User: The target is a thioredoxin-dependent peroxiredoxin from Aureispira, possibly just one domain of it: MEIGDQLPAFSLRNQNNELITSQDWIGSPVVIYFYPSDYTRICTAQACSFRNRFNDFESLDVRIIGISHNSVASHRKFATEYQLPFDILSDEKDEVRQLFAVPKGVFGLLSGRVTYIFDAKGKLIKHYQADFKAKEHIVKALDVVKTLI

The starting binder is a nanobody: QVQLVESGGGLVQAGGSLKVSCAASGRTFSLPAMAWFRQAPGKEREFVSGIRLSEKTEYADSVKGRFTISRDNTKNTVSLQMDSLKPEDTAVYYCAATLTWRGRRDLRGKYDYWGQGTQVTVSS

Predicted starting complex, target first:
Amino acid sequence: MEIGDQLPAFSLRNQNNELITSQDWIGSPVVIYFYPSDYTRICTAQACSFRNRFNDFESLDVRIIGISHNSVASHRKFATEYQLPFDILSDEKDEVRQLFAVPKGVFGLLSGRVTYIFDAKGKLIKHYQADFKAKEHIVKALDVVKTLI
Amino acid sequence: QVQLVESGGGLVQAGGSLKVSCAASGRTFSLPAMAWFRQAPGKEREFVSGIRLSEKTEYADSVKGRFTISRDNTKNTVSLQMDSLKPEDTAVYYCAATLTWRGRRDLRGKYDYWGQGTQVTVSS
């Protein structure tokens, strides 16, 4: 995806098996982060960093969405254990990851760790890839959303 | 997992004040949204007030200016200060909470957990 692209239309189930539809996000900024898998050290650190800064996003009316290939059941355990206050969506067939054309990780070792920030009109305004810098994804996202007022 | 326990209900004369509180247990991180609903005999449960983690608030029109919602994020506690009480405020008051925030501010929506309620009775 490139800057200025429209938020793709899709539906995936969250950790509570509720159908979440991307078109419902129009009207507020959204931070969508793709991560390789639940429970890995870096994926856990990233999810916890978004949780720890959740109030900063929530006070700006910014939605946080996580997406990985893990099942609904895996996401439920992961979100319950780490008390994640945002939806994590199950993309078991990687269909939404492909829809975003999410780049592969370094040397093809990971599915790629990329954060996308869309404005309230659903336009992509920033993307950030770093496979091993979990907290940097949160810092970059906050820097961008603060400019949206 | 999350348990909500209301307290502070009771009997009060019209024009009086009462504070109800709700404590959440079973969670170490702050709940994204907490709210109060009420149900009078023979009526449907209705929204009273809600508060987000950022402390942004919403009130039903019938209680604006008389009720004040607040929260203590370190204790996961929500309180409702009820002033200028009227007999029509008589109801069971329920605490509600959600585990997730989806970027929408609709505090009148669906909640994941509910308390057992506390009775508030306003005599004329």

How does it sit on the target?

Reply: All three CDR loops make contact, and I number residues sequentially along each chain, not by an antibody scheme. In CDR1, R27, T28 and F29 gather around the target's Q83. CDR2 lies along the target helix bearing F54, N55 and E58, with the binder's R52 and K56 reaching the acidic D61 beyond it. In CDR3, W101 rests on the target's F54 and E58, while R102 forms salt bridges with E18 and D87. Every structure and binding verdict here is computed, and none has experimental support.

User: What does F29→M do in CDR1?

Reply: The mutant is expected to be a much weaker binder. F29 lies against the target's R51 and Q83 and hydrogen-bonds to Q83 through its backbone. Methionine is also hydrophobic, though flexible and without a ring. It yields no reliable model of the complex, so the cause is unclear. The starting sequence remains the working design.

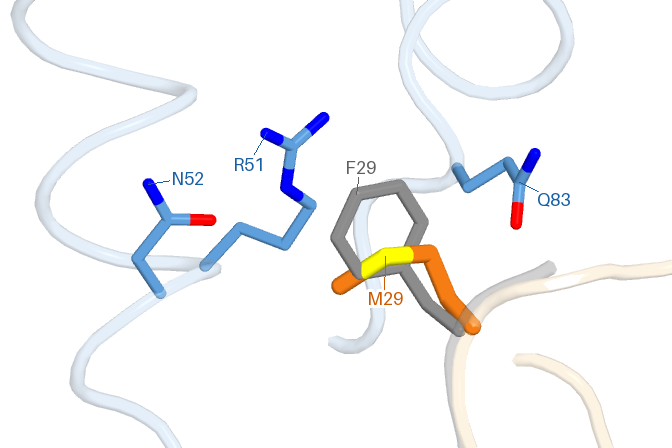
F29→M near the target's R51, N52 and Q83, with the old side chain gray, the new one orange and target residues blue. In every panel, a dashed line is a polar contact in that particular model; some don't hold up in repeat predictions, and the text doesn't count them.

User: How about R52→Y in CDR2 together with L99→I in CDR3?

Reply: The calculation strongly disfavors the pair. R52 forms salt bridges with the target's E58 and D61, which neutral tyrosine cannot do, while L99 only grazes L84 and P85. The mutant cannot be placed with confidence, and neither mutation can be blamed separately. Both are dropped.

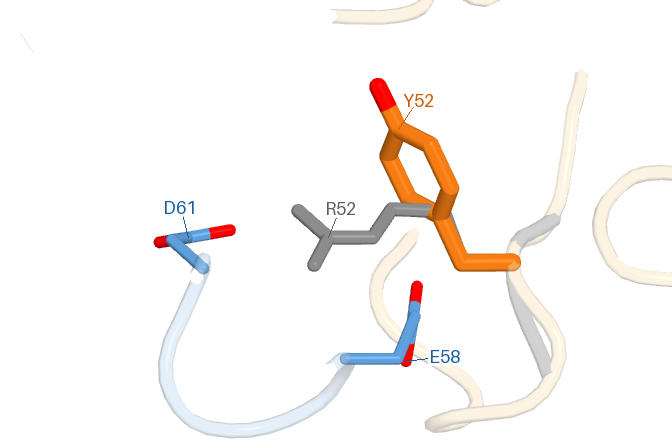
R52→Y by the target's E58 and D61, with the mutant laid onto the earlier design's pose.

User: And a different aromatic in CDR3, W101→Y?

Reply: Predicted binding is about the same. Tyrosine still covers the target's F54 and E58 and adds a hydrogen bond to E58, but the backbone hydrogen bond to P85 disappears. Elsewhere, the binder's R52 and S54 lose some contact with the helix, while R105 gains a hydrogen bond to the target's V62 backbone and comes near the like-charged R63. Gains and losses seem to cancel, and W101 stays.

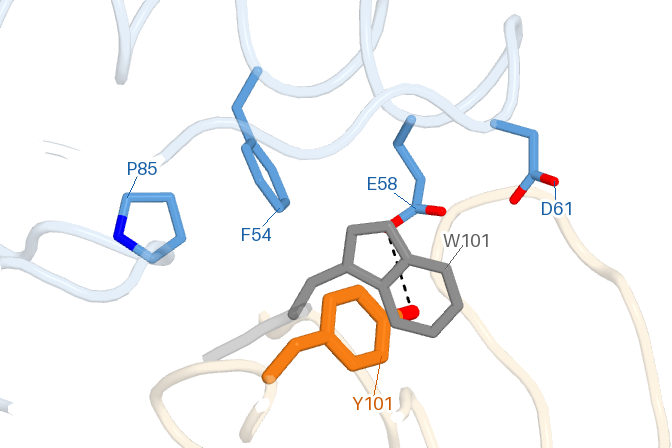
W101→Y among the target's F54, E58, D61 and P85.

User: What happens with T28→S?

Reply: The modelled interaction is essentially unchanged. T28 hydrogen-bonds to the target's Q83 through both backbone and side chain, and serine keeps only the backbone bond. That suggests the side-chain bond adds little. The working design keeps threonine.

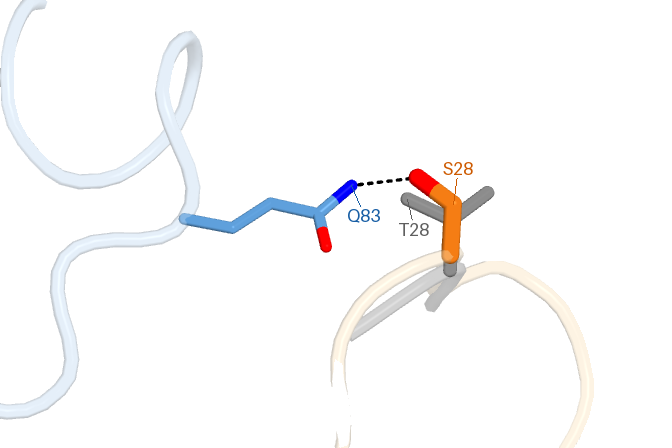
T28→S beside the target's Q83.

User: What about R52→G?

Reply: That is predicted to diminish binding. Arginine lies along the target's E58, hydrogen-bonds to its backbone and pairs with both E58 and D61. Glycine has no side chain to lay there and makes the loop more flexible. Either could matter, but the mutant's placement is too uncertain to tell. R52 is retained.

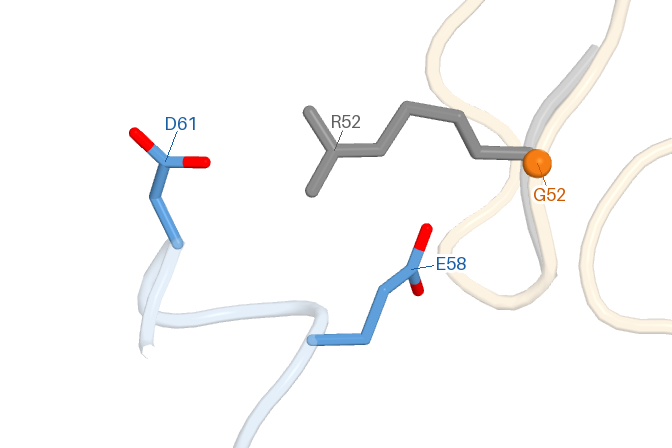
R52→G opposite the target's E58 and D61.

User: How does R104→P fare in CDR3?

Reply: It is a better predicted binder. R104 only brushes the target's R63, another positive residue, whereas proline settles against the target's S28 and D61. Plausibly, a compact ring fits here better than a long charged chain, and it may also stiffen the loop. P104 enters the working design.

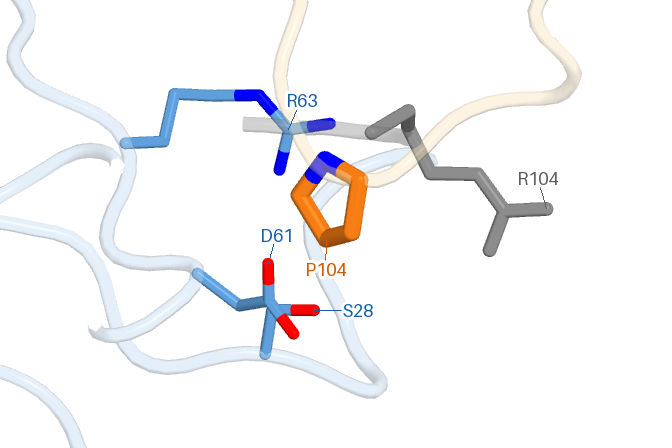
R104→P near the target's S28, D61 and R63.

User: With that in place, what does T100→R do?

Reply: The modelled interaction gets weaker. Threonine sits against the target's P85 and F86. Arginine keeps the P85 contact and gains a salt bridge to E18, and the binder's D112 no longer lies near that like charge, but the F86 contact is lost. My inference is that fitting against this loop matters more than an extra charge pair. T100 stays.

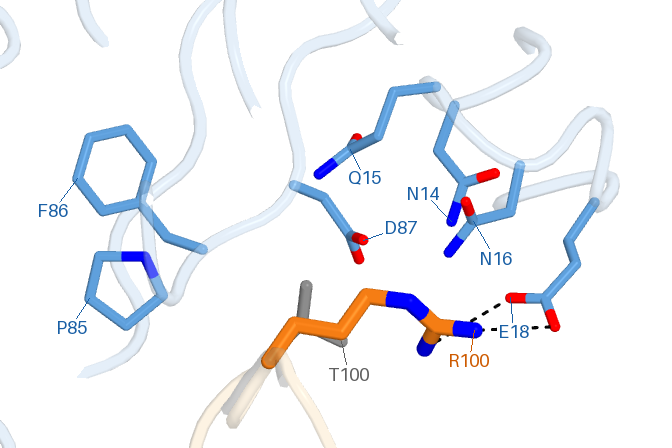
T100→R with the target's E18, P85, F86 and D87.

User: What about R52→A combined with R102→F?

Reply: This mutant is a far poorer predicted binder. It removes the charges that pair with two acidic patches on the target: E58 and D61 for R52, and E18 and D87 for R102. Phenylalanine would be an awkward partner for carboxylates, but there is no trustworthy complex to inspect, and the two effects cannot be separated. Neither is kept.

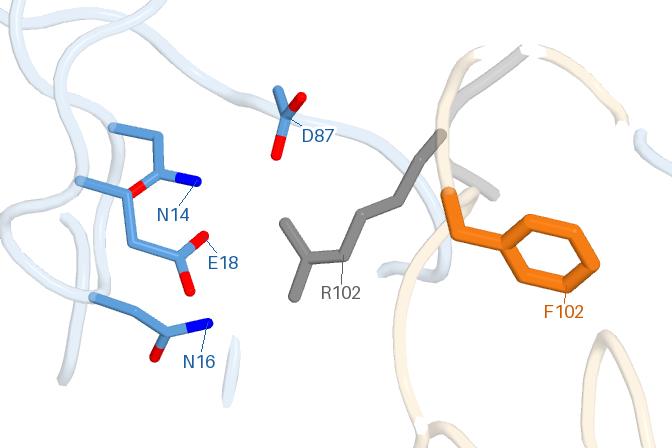
R102→F near the target's N14, N16, E18 and D87.

User: And F29→Q with R102→K?

Reply: Together they are predicted to boost binding. Glutamine keeps phenylalanine's contacts with the target's R51 and Q83, including the backbone hydrogen bond. Lysine preserves the salt bridges to E18 and D87 and the backbone bond to R63, and adds close contact with D87. A polar side chain may suit the surroundings of position 29, or lysine may fit the acidic pair better, but the credit cannot be divided. Both join the working design.

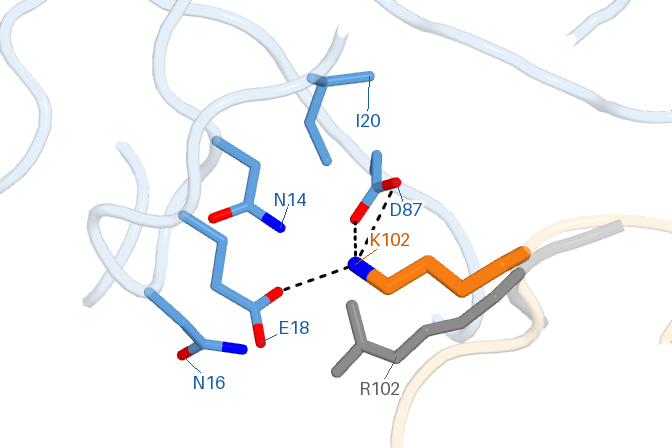
R102→K near the target's N16, E18, I20 and D87.

User: What does a larger residue do in L99→W?

Reply: It is disfavored by the calculation. Leucine only skims the target's L84 and P85, and tryptophan merely adds Q83 to those faint contacts. The ring gains no real grip, and its bulk may disturb CDR3, though the contacts do not show that. Leucine remains.

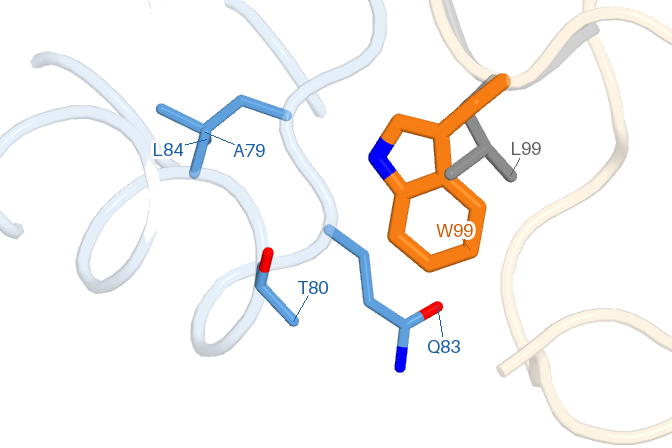
L99→W near the target's A79, T80, Q83 and L84.

User: How about G103→S?

Reply: The modelled interaction gets much weaker. Glycine hardly meets the target's R63, and serine gains a backbone hydrogen bond to it, but the neighboring P104 loses its contact with the target's D61. Glycine allows backbone angles that other residues resist, so the loop may need it to position the proline. G103 is kept.

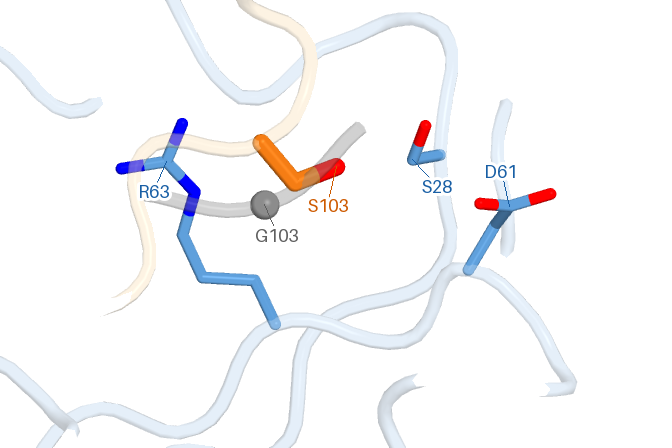
G103→S by the target's S28, D61 and R63.

User: What comes of T100→N plus P104→W?

Reply: The mutant is expected to be a far weaker binder. In the working design, T100 touches the target's P85, F86 and D87, and P104 touches S28 and D61. Asparagine is more polar than threonine, and tryptophan swaps proline's constraint for bulk. No dependable binding mode emerges, so either or both could be responsible, and both are set aside.

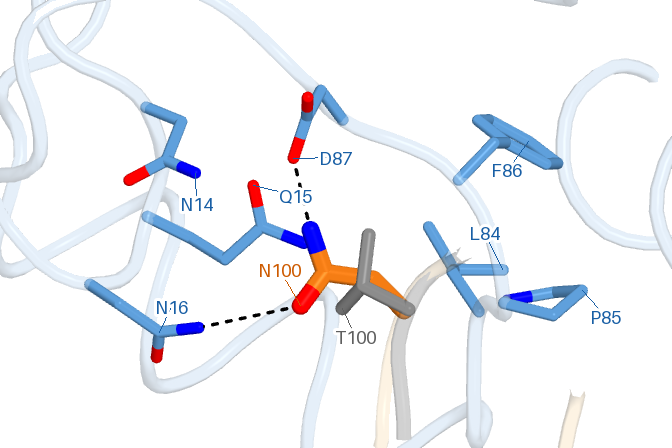
T100→N near the target's Q15, P85, F86 and D87.

User: And T100→I?

Reply: The calculation favors it. Threonine's contacts with the target's P85, F86 and D87 give way to isoleucine's with Q15 and F86. Isoleucine keeps the branched shape but replaces the hydroxyl with hydrocarbon, which probably suits the surface by F86, the contact that arginine loses. I100 goes into the working design.

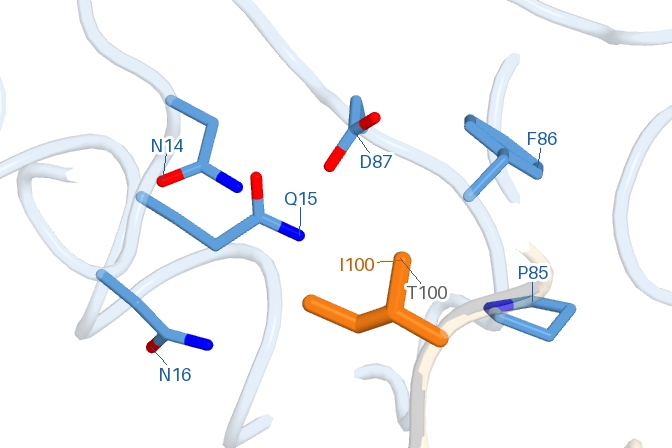
I100 replacing threonine beside the target's Q15, P85, F86 and D87.

User: What does Q29→H do?

Reply: It makes no appreciable difference to predicted binding. Histidine, like glutamine, rests on the target's R51 and Q83 and keeps the backbone hydrogen bond. Either polar side chain appears to serve, and Q29 stays.

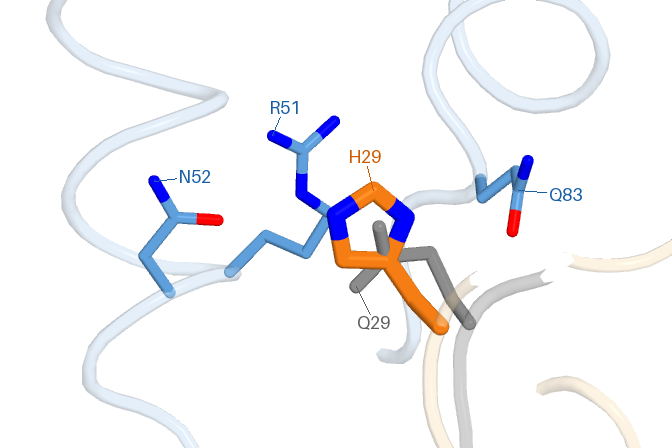
Q29→H near the target's R51, N52 and Q83.

User: What about R52→Y with L99→V?

Reply: This mutant is expected to be a stronger binder. Tyrosine lies against the target's E58, giving up arginine's salt bridges and hydrogen bond. The binder's K56 gains a salt bridge and a hydrogen bond to E58, perhaps compensating, and W101 gains contact with the target's R63. Valine, like leucine, only grazes L84 and P85.

Both mutations are kept, and neither can take sole credit. R52→Y with L99→I fares far worse in the starting design, so the difference could come from position 99, from the mutations adopted in between, or from both.

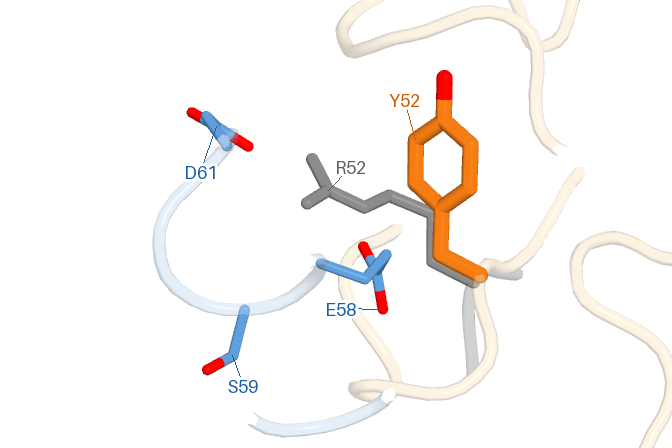
R52→Y by the target's E58, S59 and D61.

User: Which design is best overall?

Reply: That last mutant, which is a far better predicted binder than the start and has a confidently modelled interface. It carries F29→Q, R52→Y, L99→V, T100→I, R102→K and R104→P.

Its sequence is: QVQLVESGGGLVQAGGSLKVSCAASGRTQSLPAMAWFRQAPGKEREFVSGIYLSEKTEYADSVKGRFTISRDNTKNTVSLQMDSLKPEDTAVYYCAATVIWKGPRDLRGKYDYWGQGTQVTVSS

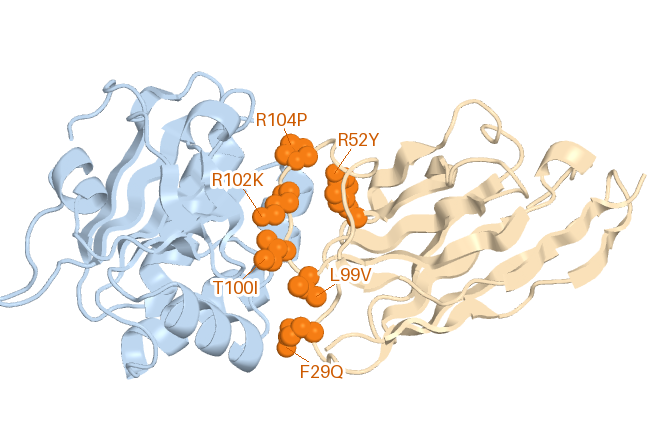
The whole final complex, with the target pale blue, the binder pale orange and side chains that differ from the start as orange spheres.

User: So what does this target want from a binder?

Reply: The predictions favor a CDR1 that hydrogen-bonds to the target's Q83 through its backbone, with threonine or serine at 28 and glutamine or histidine at 29. In CDR2, L53 covers the target's F54 and N55, while S54 and K56 hold the region from E58 to D61. Position 52 appears to need a sizable side chain against E58, either arginine or, in the right context, tyrosine.

In CDR3, the favored pattern is a modest aliphatic residue at 99, a branched hydrophobic one at 100 against the target's F86, and an aromatic at 101 over F54 and E58. Then come a positive charge at 102 for E18 and D87, glycine at 103, and proline at 104 against the target's S28 and D61.

The predictions argue against methionine at 29, glycine at 52, tryptophan at 99, arginine at 100 and serine at 103. They also suggest that a new salt bridge or hydrogen bond is a poor trade when it costs close packing nearby.